The binder covers a patch of β-strands and neighboring loops on the preprotein translocase subunit SecA from Lysinibacillus endophyticus. The binder is a helical miniprotein of 94 residues. None of these designs has been made or assayed, so every structure and binding effect described here is a prediction.

The target sequence, which may be a single domain of the protein, is: MYAVHFYEKNNLILSQLLNEVPLEGAAIKIKGRKGTVLSVTDVDGYRYHIAVELEVKKKQAPVLSALDKKKRR

The starting binder is: SSKSIDEIIEEAAEELEKYLEKQYDKSEVGKEVKKILKKMIKIVKSLIKKKRIEDLAKTVNEVIENNADEKHREIITEALVYFIVKILKALKNN

Predicted complex (target, then binder):
Amino acid sequence: MYAVHFYEKNNLILSQLLNEVPLEGAAIKIKGRKGTVLSVTDVDGYRYHIAVELEVKKKQAPVLSALDKKKRR
Amino acid sequence: SSKSIDEIIEEAAEELEKYLEKQYDKSEVGKEVKKILKKMIKIVKSLIKKKRIEDLAKTVNEVIENNADEKHREIITEALVYFIVKILKALKNN
């Protein structure tokens, strides 16, 4: 069991207890975003740092708000 | 000689306290972090005594997500992994 810390562009985005450490190149999903493991660093046998690349969240359809209904541009 | 499960858990709790003192400043392991850790340690003890080891990671992750401020999650995750690993190694060697 390991403390696994996931970083996107050096920003910590998730910390979890995992029985297995993700492998470099593995497909992942973090908080609804799909991505890939870029690198895996063993810090001290208990802690792992995982660099990831995540897809940009899908954009909502443009302007579903009251503003769109009024302007229609 | 063999140790009881309670002795193993208590020794792991003592080692966790020393680990936190080495890894973090007193300000990083403040009252809020200690309160959450006390709750999580009770949950871990319960699961281990019930032999529900397979439920540890999922249950602990869910409780951290629901109870810990984001800034504390790194410390709490590391602390609980250290605690759990010490217990599991001691059980294996016992």

On the target's strands, the patch includes Tyr2, Ala3, His5, Leu12, Ser15, Gln16, Leu17 and Arg47, while Met1, Lys31 and Tyr46 lie in loops. The binder meets it with helices 3 and 4. Each variant carries substitutions in the binder and is compared with the baseline, the best design up to that point.

Leu80, on helix 4, only grazes the target's Leu17. What does Leu80Phe do? Predicted binding is weaker. The phenylalanine makes no more of Leu17 than the leucine does, although the binder's Lys89 gains a hydrogen bond to the target's Tyr46. The contacts do not explain the loss, but the ring may fit poorly within the binder itself.

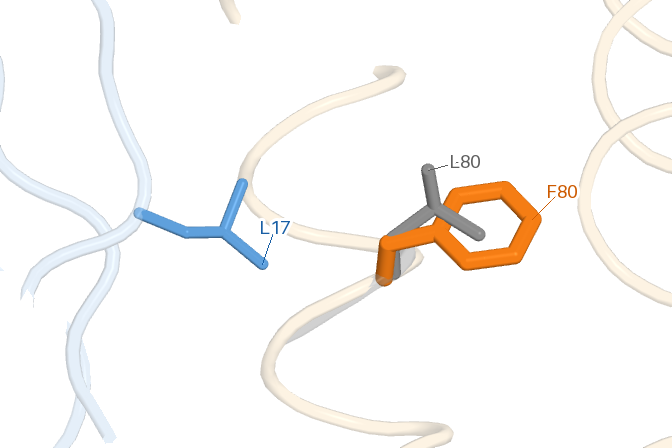
Leu80Phe beside the target's Leu17, with the old side chain in gray, the new one in orange and the target in blue. In every panel, a dashed line is a polar contact in that particular model; some don't hold up in repeat predictions, and the text doesn't count them.

Val81, on helix 4, packs against the target's Met1, Tyr2, Ala3 and Leu17, while Lys86 just brushes its Tyr46. How do Val81Ser and Lys86Glu fare together? The pair is computed to be unfavorable. Ser81 keeps only Ala3, and Glu86 has no lasting partner. The binder's Leu56 and Lys89 pick up contacts, but its Asn61, Glu74 and Thr77 each lose one. A small polar serine probably fills this largely nonpolar spot poorly, though its effect cannot be separated from the charge reversal.

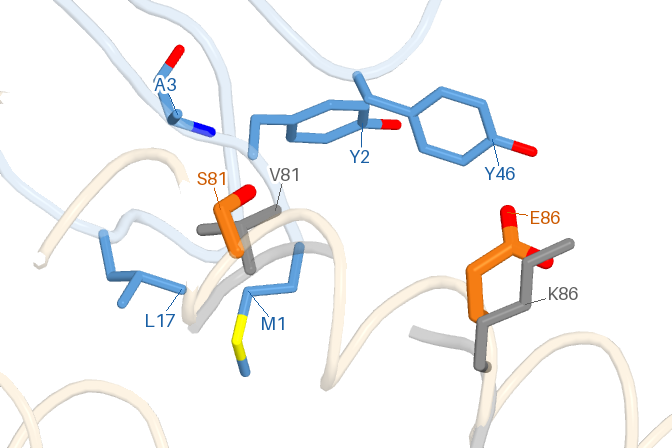
Val81Ser and Lys86Glu, with the target's Met1, Tyr2, Ala3, Leu17 and Tyr46.

What if that same valine is changed by Val81Leu, together with Lys89Phe at a helix 4 position that lightly touches the target's Tyr46? Predicted binding is much weaker. No reliable bound arrangement emerges, so there are no new contacts to read. Leucine may be too long for the space valine occupies, but the phenylalanine could also be responsible.

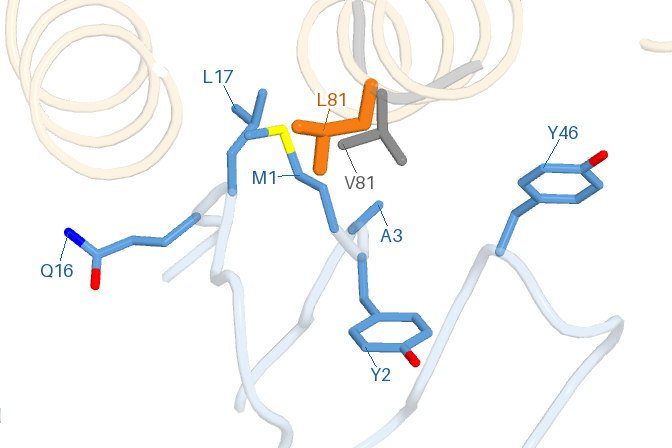
Val81Leu, with the variant laid onto the earlier design's pose, near the target's Met1, Tyr2, Ala3, Gln16, Leu17 and Tyr46.

Thr77, on helix 4, rests on the target's Ala3, Ser15, Gln16 and Leu17. What follows from Thr77Ile? Predicted binding is essentially unchanged. Isoleucine reaches the same residues, and the target's Met1 trades its contact with the binder's Val81 for one with Leu56. Any benefit of a more hydrophobic side chain may be offset by its added bulk.

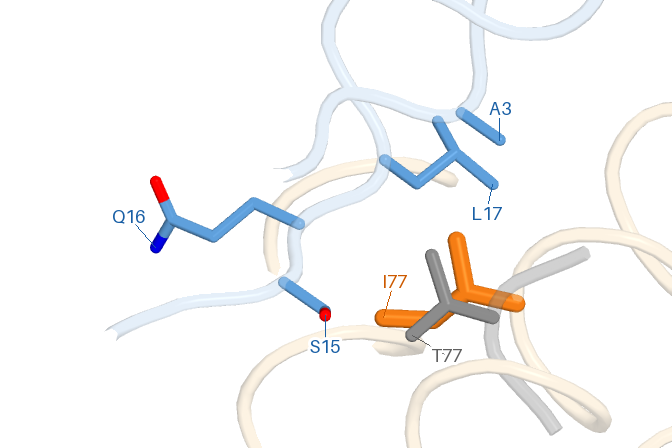
Thr77Ile among the target's Ala3, Ser15, Gln16 and Leu17.

How does Lys89Gln affect the binder, given the lysine's marginal contact with the target's Tyr46? It is predicted to weaken binding. Glutamine touches the tyrosine just as faintly, so the contacts offer no explanation. The lost positive charge might matter at longer range or within the helix.

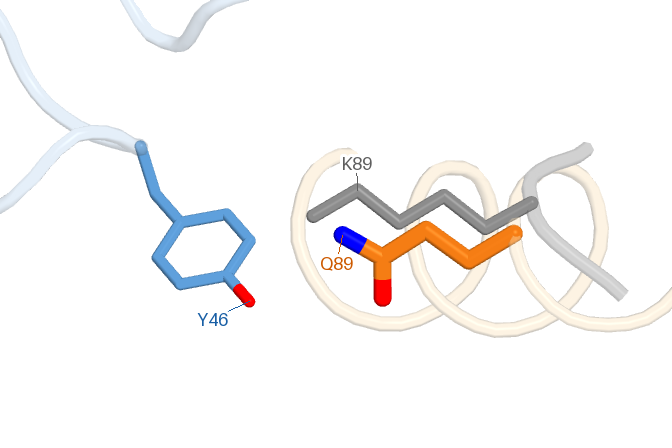
Lys89Gln beside the target's Tyr46.

Asn61, on helix 3, packs against the target's Gln16 and Leu17 and hydrogen-bonds to the Leu17 backbone. Arg73, on helix 4, lies near the target's similarly charged Lys31. What is the result of Asn61Leu with Arg73Pro? The combination is computed to be highly unfavorable, and the binder finds no dependable placement. Leucine's side chain cannot form the hydrogen bond, and proline removes the like charge but may disturb the helix. Either could account for the result.

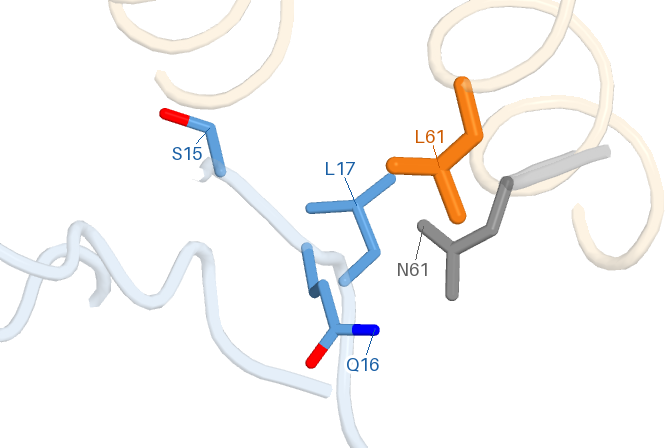
Asn61Leu, with the target's Ser15, Gln16 and Leu17.

Glu78, on helix 4, packs against the target's His5 and Arg47, with a hydrogen bond to the first and a salt bridge to the second. What happens when Glu78Trp is paired with Asn61Thr, at the asparagine that bonds to the target's backbone? Predicted binding is far weaker, and the model cannot settle on a complex. Tryptophan has no charge to offer Arg47, and threonine may be too short to reach the backbone. This variant cannot apportion the loss between them.

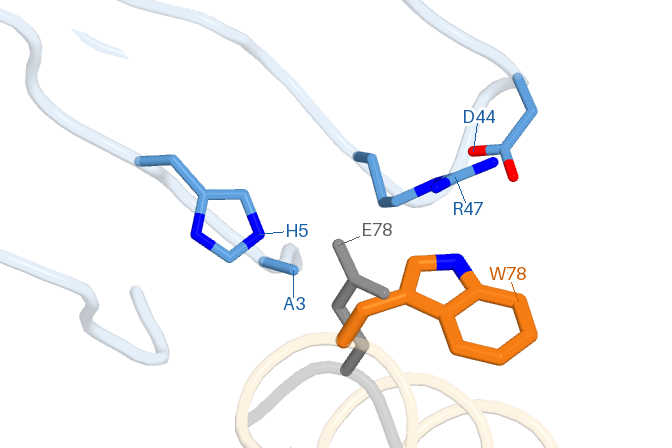
Glu78Trp, with the target's Ala3, His5, Asp44 and Arg47.

Back at the binder's Leu80, on the fringe of the target's Leu17, what does Leu80Thr bring? This substitution is computed to be unfavorable. Threonine retains the glancing contact, while the binder's Val81 loses the target's Met1. Since neither Phe80 nor Thr80 engages the target much, the position may serve mainly the binder's own packing, where a polar hydroxyl could be costly.

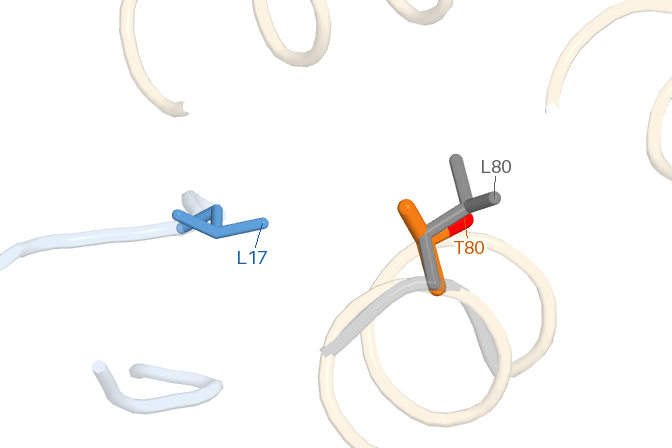
Leu80Thr beside the target's Leu17.

Ile84, on helix 4, lies against the target's Met1. How does the complex respond to Ile84Trp? The substitution is predicted to weaken binding greatly. Tryptophan reaches both Met1 and Leu17, but the binder shifts on the target, separating its Glu74 from His5 and its Val81 from Met1. The large ring seems to win its extra contact by displacing the rest of the helix.

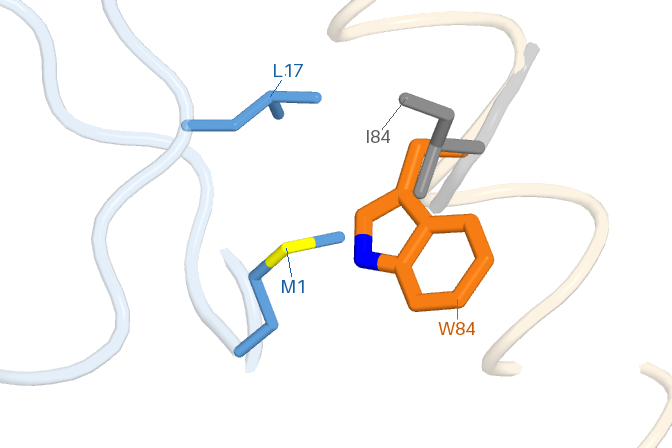
Ile84Trp, with the old binder laid onto the new pose, near the target's Met1 and Leu17.

What does Glu78Met do on its own, in place of the glutamate that pairs with the target's His5 and Arg47? Predicted binding is much weaker, with no trustworthy bound structure. Methionine has similar reach but no carboxylate, which suggests that the charge and hydrogen bond matter here more than packing does. Losing them could also be enough to explain the earlier Trp78 variant.

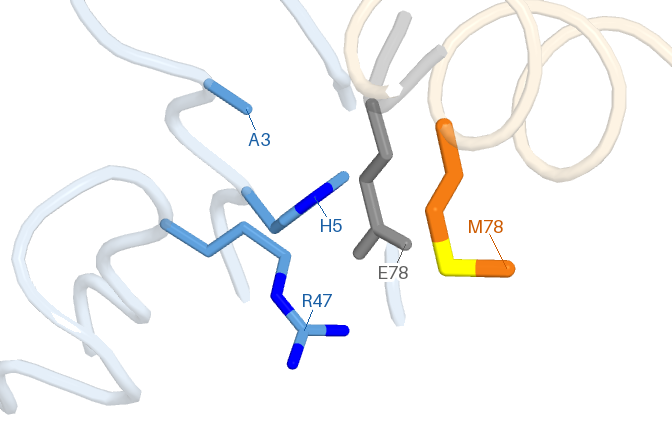
Glu78Met, with the target's Ala3, His5 and Arg47.

The binder's Thr77 still sits on the target's Ala3, Ser15, Gln16 and Leu17. How does Thr77Val compare? Predicted binding is stronger, and this variant becomes the baseline. Valine keeps the same partners and nearly the same shape, with a methyl group in place of the hydroxyl. That probably suits Ala3 and Leu17 and avoids burying a polar group. Since the larger isoleucine brings no predicted gain, size appears to matter along with hydrophobicity.

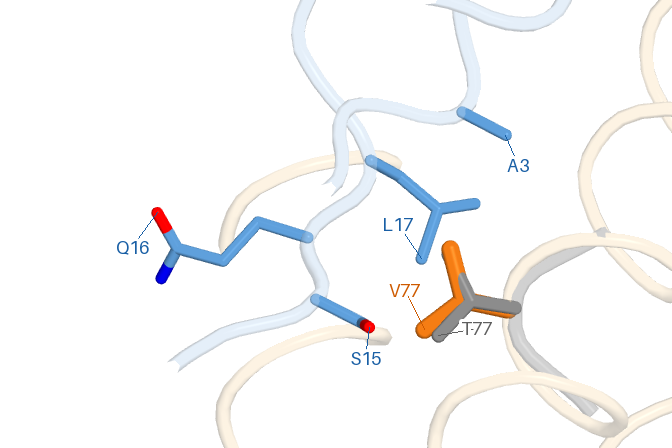
Thr77Val among the target's Ala3, Ser15, Gln16 and Leu17.

With Val77 carried forward, what is the effect of Asn61Tyr, at the residue that touches the target's Gln16 and bonds to its Leu17 backbone? It is computed to be very unfavorable. Tyrosine keeps only Gln16, and the hydrogen bond is gone. The binder's Val77 also loses Leu17, and its Val81 loses Met1. Asparagine's compact amide likely anchors helix 3 to the strand, a reading consistent with the Leu61 and Thr61 variants.

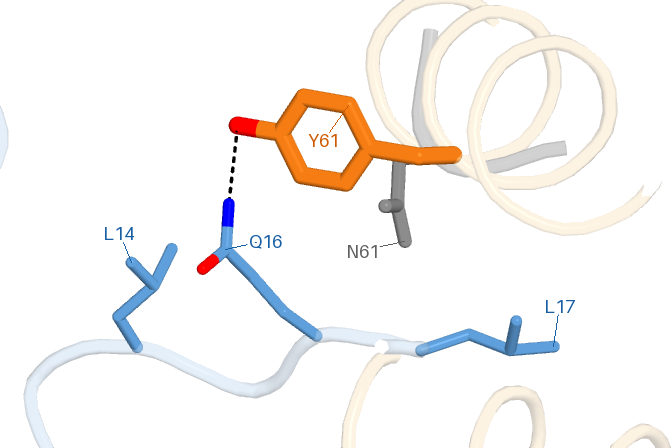
Asn61Tyr, with the target's Leu14, Gln16 and Leu17.

What comes of Val81Lys, where the valine nestles among the target's Met1, Tyr2, Ala3 and Leu17? This is predicted to weaken binding sharply. Lysine holds on to Tyr2, Ala3 and Leu17 and reaches Tyr46, but it lacks the Met1 contact. A long, charged side chain is probably ill suited to this nonpolar spot. Together with the serine and leucine variants, the result points toward a small hydrophobic residue.

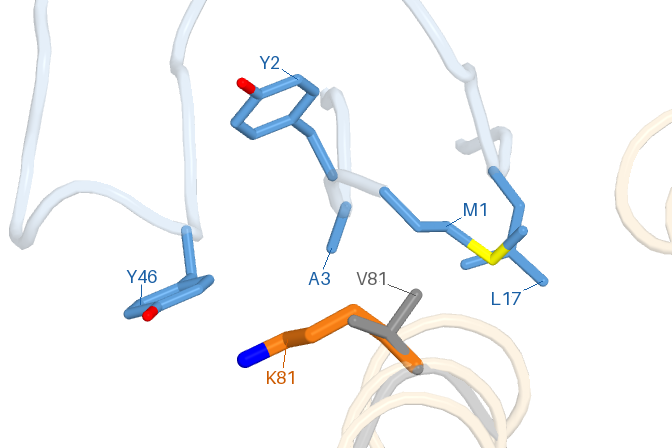
Val81Lys, with the old binder laid onto the new pose, near the target's Met1, Tyr2, Ala3, Leu17 and Tyr46.

On helix 4, Glu74 packs against the target's His5 and Leu12, and Val85 makes only faint contact with its Met1 in the current baseline. What do Glu74Pro and Val85Arg do together? Predicted binding is far stronger, and both substitutions enter the baseline. Pro74 keeps Leu12 and gives up His5. Arg85 packs against Met1 and Tyr46 and hydrogen-bonds to the Met1 backbone. Arginine's length and polar tip may secure this end of the interface, while proline may offer Leu12 a compact nonpolar surface and be tolerated early in the helix. Neither is tried alone, so the credit belongs to the pair.

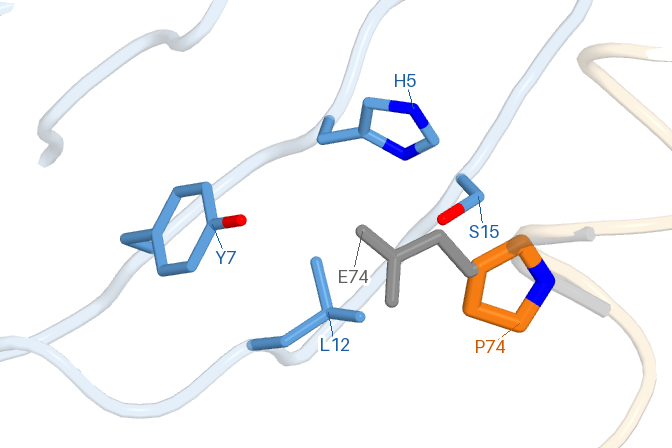
Glu74Pro, with the target's His5, Tyr7, Leu12 and Ser15.

Lys50, on helix 2, has no persistent contact with the target. Does Lys50Ala make a difference? Predicted binding stays about level. Alanine also finds no partner, as expected for a position away from the interface, and the baseline keeps its lysine.

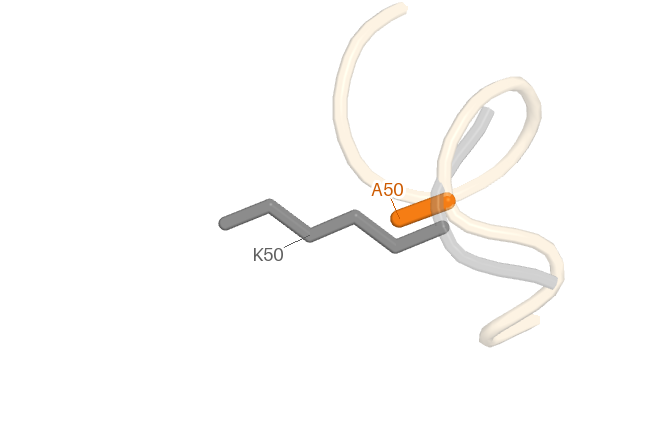
Lys50Ala, with no target residue close enough to be drawn.

How does Leu80Val fare, at the leucine that skims the target's Leu17? It is computed to be roughly neutral and is not carried forward. Valine skims Leu17 too, the binder's Ala57 gains contact with that residue, and its Arg73 no longer lies close to the target's Lys31. The position seems to accept an aliphatic side chain more readily than an aromatic or polar one, although phenylalanine and threonine are judged against an earlier baseline.

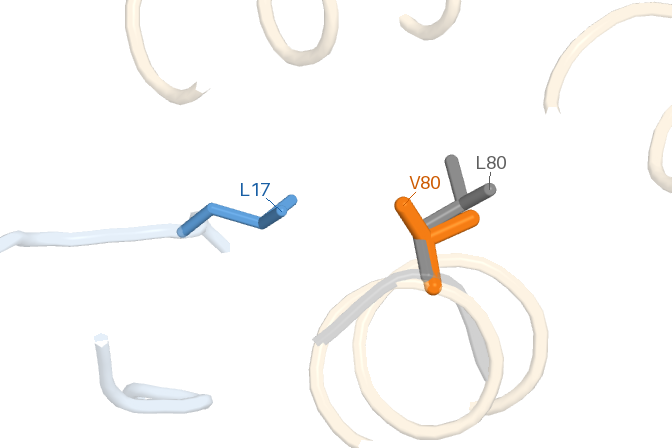
Leu80Val beside the target's Leu17.

The best design overall carries Glu74Pro, Thr77Val and Val85Arg. Its predicted binding is much stronger than that of the starting binder, and its interface is modelled with confidence.

Its sequence is: SSKSIDEIIEEAAEELEKYLEKQYDKSEVGKEVKKILKKMIKIVKSLIKKKRIEDLAKTVNEVIENNADEKHRPIIVEALVYFIRKILKALKNN

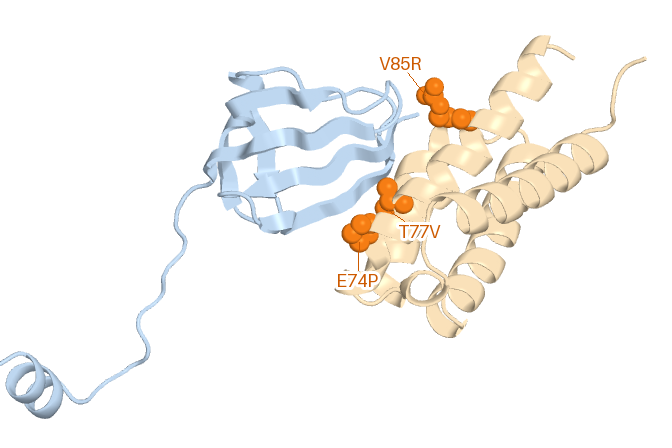
The whole final complex, with the target in pale blue, the binder in pale orange and the side chains that differ from the start as orange spheres.

On this target, the predictions favor a close-fitting nonpolar center surrounded by well-placed polar anchors. The binder's Val77 and Val81 form the center over the target's Ala3 and Leu17, supported by Val60 on Leu17 and by Ala57 and Ile84 on Met1. The anchors are the amide of Asn61 at the target's Leu17 backbone and the carboxylate of Glu78 at its His5 and Arg47. Pro74 against the target's Leu12 and Arg85 at its Met1 and Tyr46 are favored as a pair. In the final model, the binder's Tyr19 and Tyr82 also meet the target's Tyr46, and its Glu70 forms a salt bridge with Lys31, though no variant probes these positions.

The predictions argue against replacing the binder's Asn61 or Glu78, putting a charged or longer side chain at position 81, or crowding position 84 with a large ring. They also favor keeping position 80 aliphatic and retaining Lys89, even though both have little direct contact with the target.